Researcher: The target is a winged helix-turn-helix domain-containing protein from Microbacterium, possibly just one domain of it: MPVYAVPSLSPEVERAINVLGANAARLAVLGFIARHPGSLVSEIAEGTGLAVGTVKIHVSALTALEVLDPDPAVSVPYADRRGRHTRYTARVDALTAHYRDLGKLLGLTK

The starting antibody Fv is: VH: QVQLVQSGAEVKKPGASVKVSCKASGYIFIIYLMQWVRQAPGQGLEWMGEIWPFDGETEYTENFKDRVTMTRDTSTSTVYMELSSLRSEDTAVYYCARLGQSDSNQLYFDVWGQGTLVTVSS VL: DIQMTQSPSSLSASVGDRVTITCGASENIRNSLNWYQQKPGKAPKLLIYGADNLEDGVPSRFSGSGSGTDFTLTISSLQPEDFATYYCQNYLKSTYTFGQGTKVEIK

How does it sit?

Modeller: Every structure and outcome here reflects how a computer model sees the interface, with nothing measured in a lab. Numbering is sequential along each chain; HC and LC mark heavy- and light-chain residues.

The heavy chain lies along the target helix running from G53 to T63. In CDR-H1, HC I31 rests on target I57 and A61, and HC L33 on target K56. In CDR-H2, HC W52 covers target K56, V59 and S60, with HC F54 alongside, while HC D55 and E57 form salt bridges with target R81 and K56, respectively. CDR-H3 takes the helix's beginning, where HC Q101 hydrogen-bonds to target H58, HC N105 to target T54, and HC L107 sits against target G53.

Researcher: In which direction does HC E57Y with LC S94V push predicted binding?

Modeller: Sharply downward. HC E57 pairs with target K56 and leans on Y78, while LC S94 only grazes target A51 to G53. Tyrosine cannot keep the salt bridge, but the variant has no reliable pose, so the cause is uncertain.

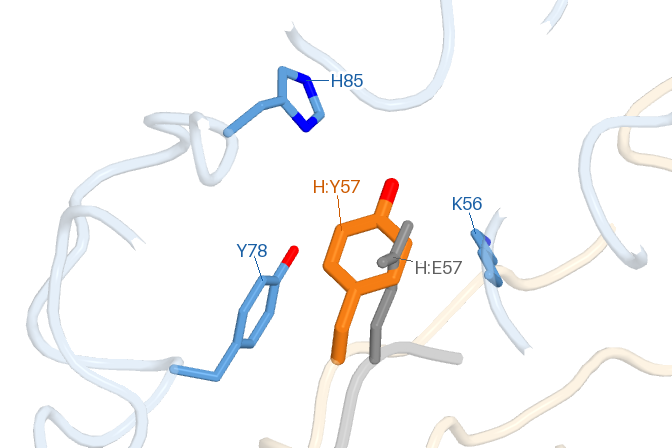
HC E57Y near target K56, Y78 and H85, with the old side chain gray, the new one orange and target residues blue. Each close-up shows one of several predicted models, with close polar atoms joined by dashes; the text counts only contacts that most of the models share.

Researcher: Is HC L33M with HC G100Q predicted to be deleterious?

Modeller: Yes, severely. HC L33 lies against target K56, and HC G100 has no lasting contact. Replacing glycine with glutamine could crowd the loop, but no dependable pose emerges to check that.

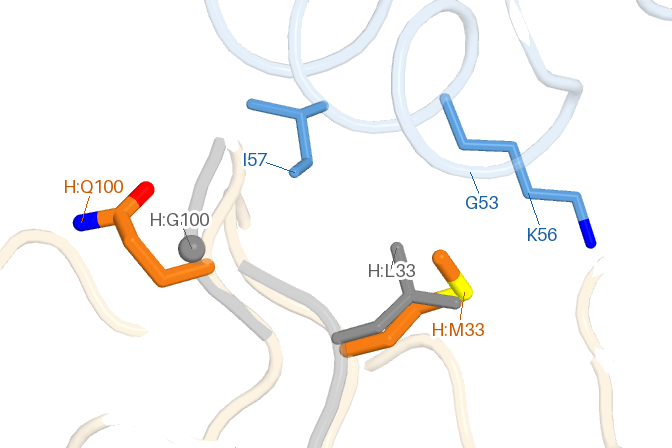
HC L33M and G100Q near target G53, K56 and I57.

Researcher: Would HC F54L with HC Q106D be expected to bind better or worse than the baseline?

Modeller: Better, and it becomes the baseline. Leucine keeps phenylalanine's contacts with target T63 and V74 but leaves S60 and Y88. HC W52 now reaches target V41 and hydrogen-bonds to S60, and the backbone bond to that serine passes from HC I31 to HC I30. The smaller side chain may let its neighbours settle, though HC 106, off the interface before and after, could also contribute.

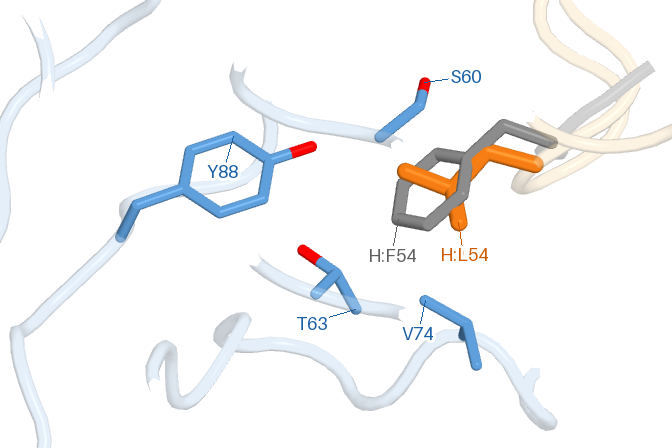
HC F54L near target S60, T63, V74 and Y88.

Researcher: Which way does HC N105M with LC S94F move predicted binding?

Modeller: Far downward. Methionine only brushes target T54, where asparagine sits snugly. Phenylalanine presses onto target A51, G53 and T54, which serine does not, and HC L107 loses target G53, suggesting competition for space. The HC D55 bridge to target R81 also goes.

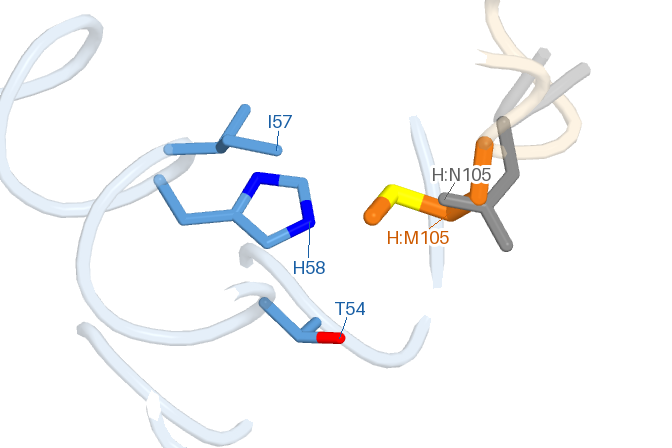
HC N105M near target T54, I57 and H58, with the old binder laid onto the new pose.

Researcher: Does HC W52N with HC Q101Y harm predicted binding?

Modeller: It does. Asparagine keeps the hydrogen bond to target S60 but gives up tryptophan's packing against V41, K56, V59 and Y88. Tyrosine lies on target I57 and H58 without glutamine's bond to the histidine. New salt bridges from HC E50 and E59 to target K56 apparently do not compensate.

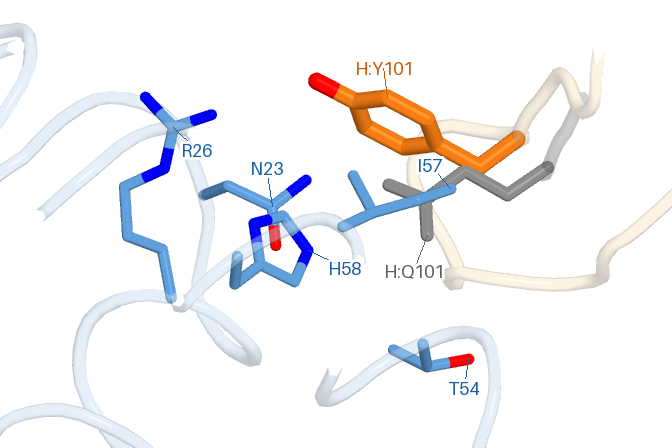
HC Q101Y near target T54, I57 and H58.

Researcher: Should HC Y32I with HC D55S bind better or worse in the model?

Modeller: Worse. Neither residue at HC 32 holds a contact. Serine, short and uncharged, loses aspartate's bridge to target R81 and merely skims it. The hydrogen bonds from HC I30 to target S60 and HC Q101 to target H58 also disappear, so the damage may be spread out.

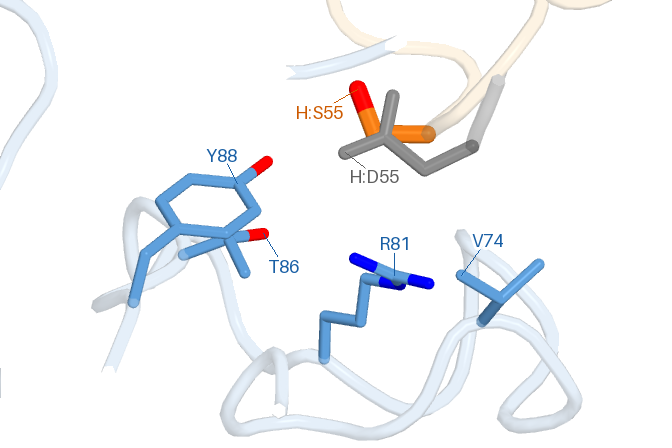
HC D55S near target V74, R81, T86 and Y88.

Researcher: Where does HC I30V with HC N105S take predicted binding?

Modeller: Downward. Valine keeps the backbone bond to target S60, serine touches target T54 as asparagine does, and HC I31 gains contact with target S60. The contacts do not explain the drop.

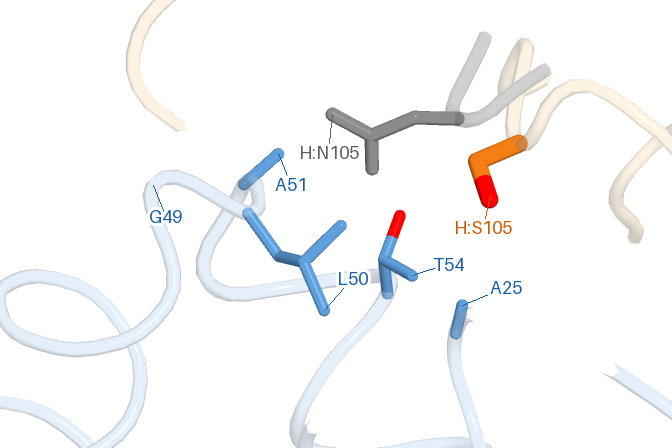
HC N105S near target L50, A51 and T54.

Researcher: Is HC E50D with HC W52F deleterious in the prediction?

Modeller: Yes, strongly. HC E50 only grazes target K56, whereas HC W52 both packs broadly and bonds to target S60. Phenylalanine has a smaller ring and no hydrogen-bond donor, a plausible cause, but the variant's pose is too uncertain to read.

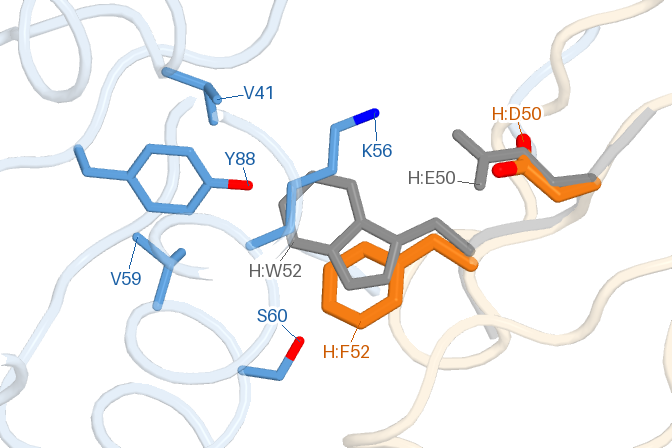
HC W52F and E50D near target V41, K56, V59, S60 and Y88, with the variant laid onto the earlier design's pose.

Researcher: How is HC L33E with HC E57L expected to compare with the baseline?

Modeller: It binds worse in the model. Glutamate keeps leucine's contact with target K56 and adds a salt bridge, and HC 57 still leans on target Y78. HC D55, however, loses its bridge to target R81. Burying a carboxylate at HC 33 may cost more in lost hydration than the pairing repays.

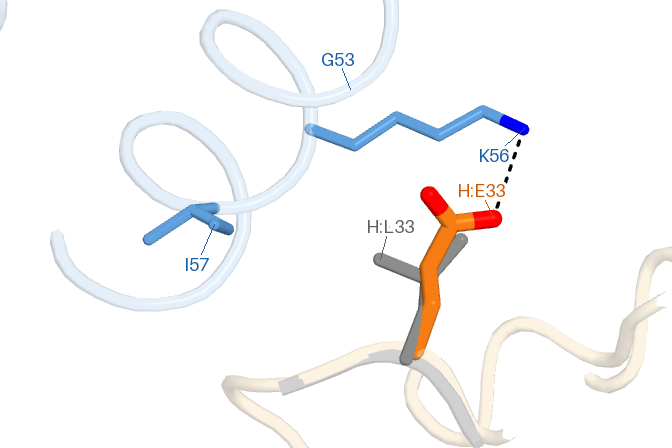
HC L33E near target G53, K56 and I57.

Researcher: In which direction does HC I30T with HC Q101V push predicted binding?

Modeller: Upward, making this the baseline. Threonine keeps the backbone bond to target S60, and HC I31 now rests on that serine too. Valine gives up glutamine's bond to target H58 but stays on I57. A compact nonpolar group may suit that isoleucine, although the trial cannot divide the credit.

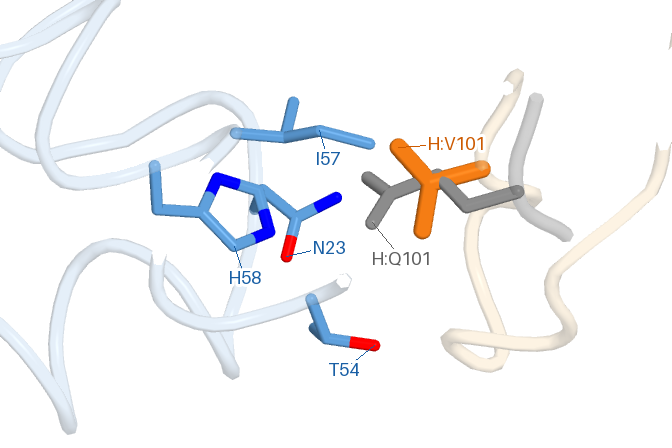
HC Q101V near target T54, I57 and H58.

Researcher: Is HC G100S with LC Y91A predicted to be deleterious?

Modeller: No, it is advantageous, and both mutations are carried forward. Serine, like glycine, hardly reaches target I57, and LC 91 stays off the target. HC W52 gains contact with target Y88, HC D55 trades its bridge to target R81 for a hydrogen bond to T86, and HC Y32 leaves target I57. The benefit looks indirect, perhaps through loop positioning.

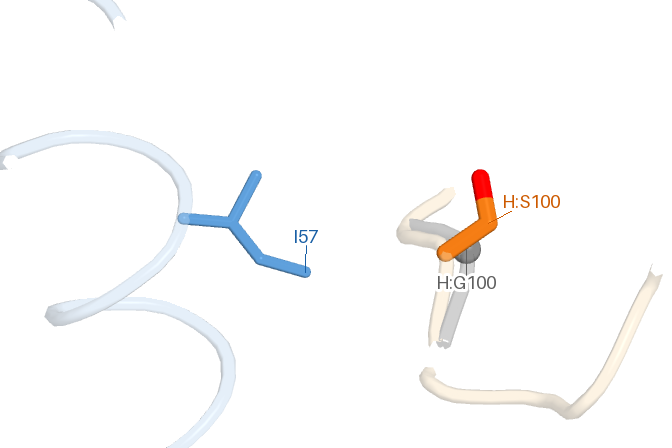
HC G100S near target I57.

Researcher: Would LC L92K with LC K93R be expected to bind better or worse?

Modeller: Neither; about the same, so the baseline stands. These CDR-L3 positions make no lasting target contact before or after, which probably explains why the added charge is tolerated.

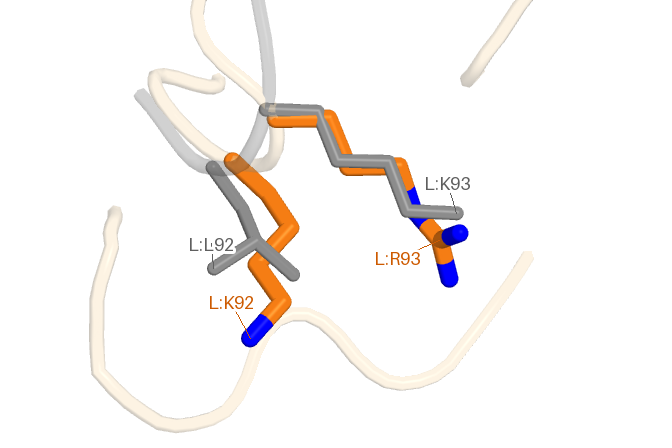
LC L92K and K93R, with no target residue close enough to draw.

Researcher: Which way does HC D55Y with HC L107I move predicted binding?

Modeller: Downward. Tyrosine replaces aspartate's bond to target T86 with one to Y88 and spreads over V74, R81 and T86. Isoleucine adds target T54 to the G53 contact. Yet HC T30 and I31 lose target S60, and HC W52 loses target Y88, so the local gains may displace the neighbours.

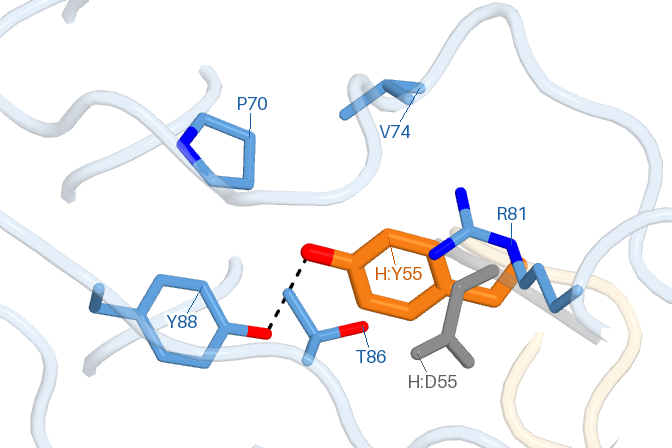
HC D55Y near target V74, R81, T86 and Y88.

Researcher: Does HC W52Q with HC L99V harm predicted binding?

Modeller: Yes, greatly. Glutamine retains target K56 and the bond to S60 but abandons V41, V59 and Y88, while the shorter valine nearly loses leucine's contact with target I57. HC E50 also takes over the bridge to target K56 from HC E57. As with asparagine at HC 52, the hydrogen bond seems insufficient without the large ring.

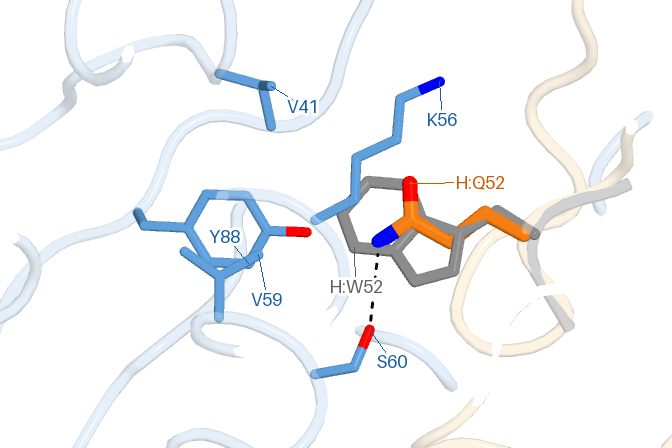
HC W52Q near target V41, K56, V59, S60 and Y88.

Researcher: Should HC L33F with HC D55E bind better or worse in the model?

Modeller: Much worse. Phenylalanine adds target I57 to the K56 contact, and glutamate bonds to target Y88 as well as T86. But HC I31 slips off target S60, HC W52 off Y88 and HC L54 off T63, while HC R72 approaches the like-charged target R81. The larger side chains may shift the fit.

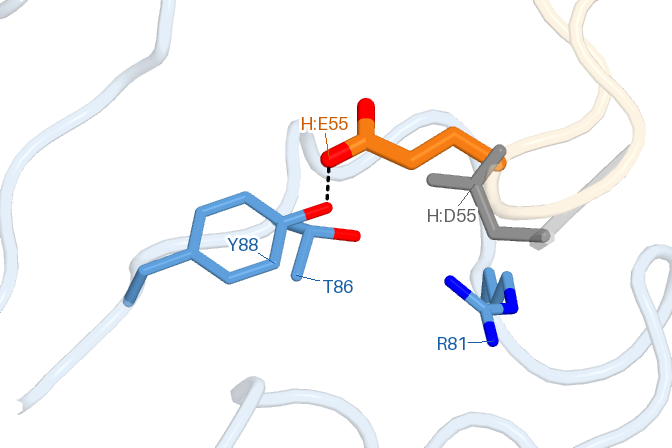
HC D55E near target R81, T86 and Y88.

Researcher: Where does HC N105L with HC L107Y take predicted binding?

Modeller: Steeply downward. Leucine only skims target T54, where asparagine fits closely. Tyrosine keeps target G53 and hydrogen-bonds to the side chain and backbone of T54. Meanwhile HC W52, L54 and D55 lose target Y88, T63 and T86, respectively, suggesting that bulk in CDR-H3 unseats CDR-H2.

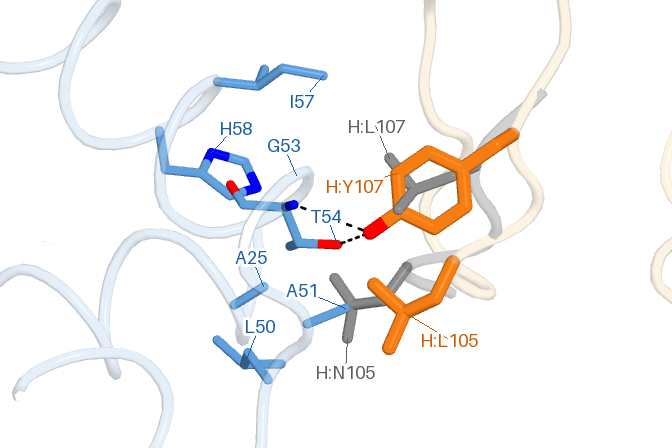
HC L107Y and N105L near target A25, L50, G53 and T54.

Researcher: Is HC V101F with LC Y96N deleterious in the prediction?

Modeller: Yes. Phenylalanine lies on target I57 and H58, whereas valine sits on T54 and I57. LC 96 loses its faint touch on target G53. Like the tyrosine trial, this hints that rings fit poorly at HC 101, though neither isolates that mutation.

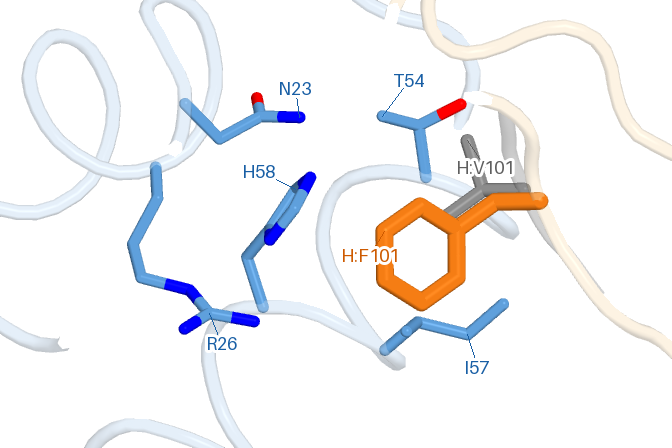
HC V101F near target T54, I57 and H58.

Researcher: How is HC I31W with HC L107M expected to compare with the baseline?

Modeller: Its predicted binding is far worse. Tryptophan shifts from isoleucine's place on target S60 and A61 to A61 and A64, and methionine reaches target A51 as well as G53. HC L54 loses target Y88 and HC L99 loses target I57. Regaining the HC D55 bridge to target R81 does not appear to offset this.

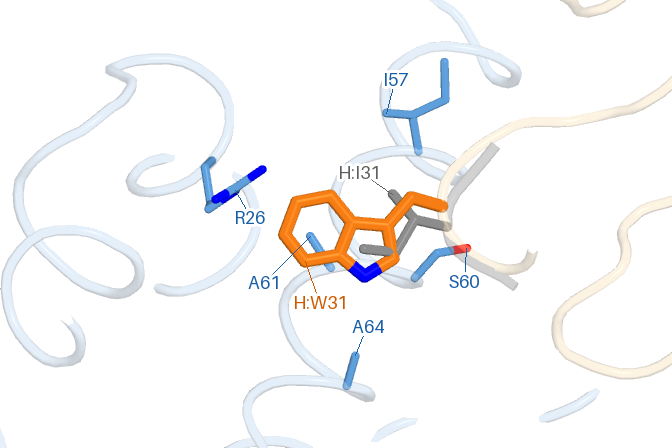
HC I31W near target S60, A61 and A64.

Researcher: Which design is best overall?

Modeller: The baseline carrying HC I30T, F54L, G100S, Q101V and Q106D with LC Y91A. It has a confidently modelled interface and is predicted to bind far better than the start: VH: QVQLVQSGAEVKKPGASVKVSCKASGYIFTIYLMQWVRQAPGQGLEWMGEIWPLDGETEYTENFKDRVTMTRDTSTSTVYMELSSLRSEDTAVYYCARLSVSDSNDLYFDVWGQGTLVTVSS VL: DIQMTQSPSSLSASVGDRVTITCGASENIRNSLNWYQQKPGKAPKLLIYGADNLEDGVPSRFSGSGSGTDFTLTISSLQPEDFATYYCQNALKSTYTFGQGTKVEIK

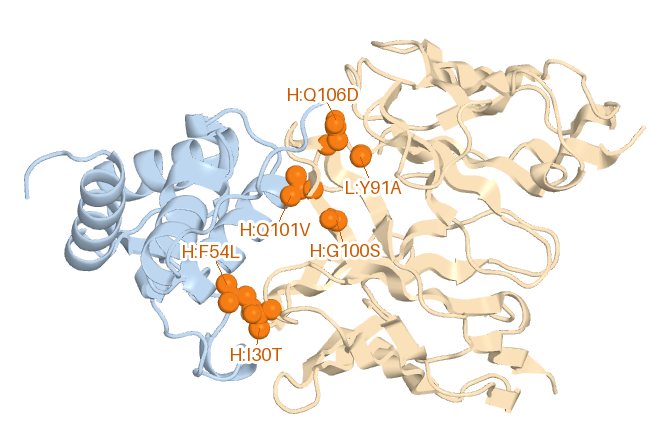
The final complex, with the target pale blue, the binder pale orange and side chains that differ from the start as orange spheres.

Researcher: What does this target want from a binder?

Modeller: Mutations come in pairs, so preferences at single positions are inferences. The predictions favor tryptophan at HC 52, covering target V41, K56, V59 and Y88 while hydrogen-bonding to S60. Around it they favor modest aliphatic side chains: HC I31 on target S60 and A61, HC L33 on target K56, HC L54 on target T63, V74 and Y88, HC L99 and V101 on target I57, and HC L107 on target G53.

The favored polar residues are HC T30, whose backbone bonds to target S60, HC D55 by target T86, HC E57 paired with target K56, and HC N105 against target T54, with a small serine at HC 100.

The predictions argue against shrinking HC W52, putting aromatic rings at HC 31, 33, 55, 101 or 107, and placing larger nonpolar groups at HC 105 or LC 94. Extra salt bridges to target K56 repeatedly accompany weaker predicted binding, so a new contact is a poor guide unless the existing fit along the helix survives.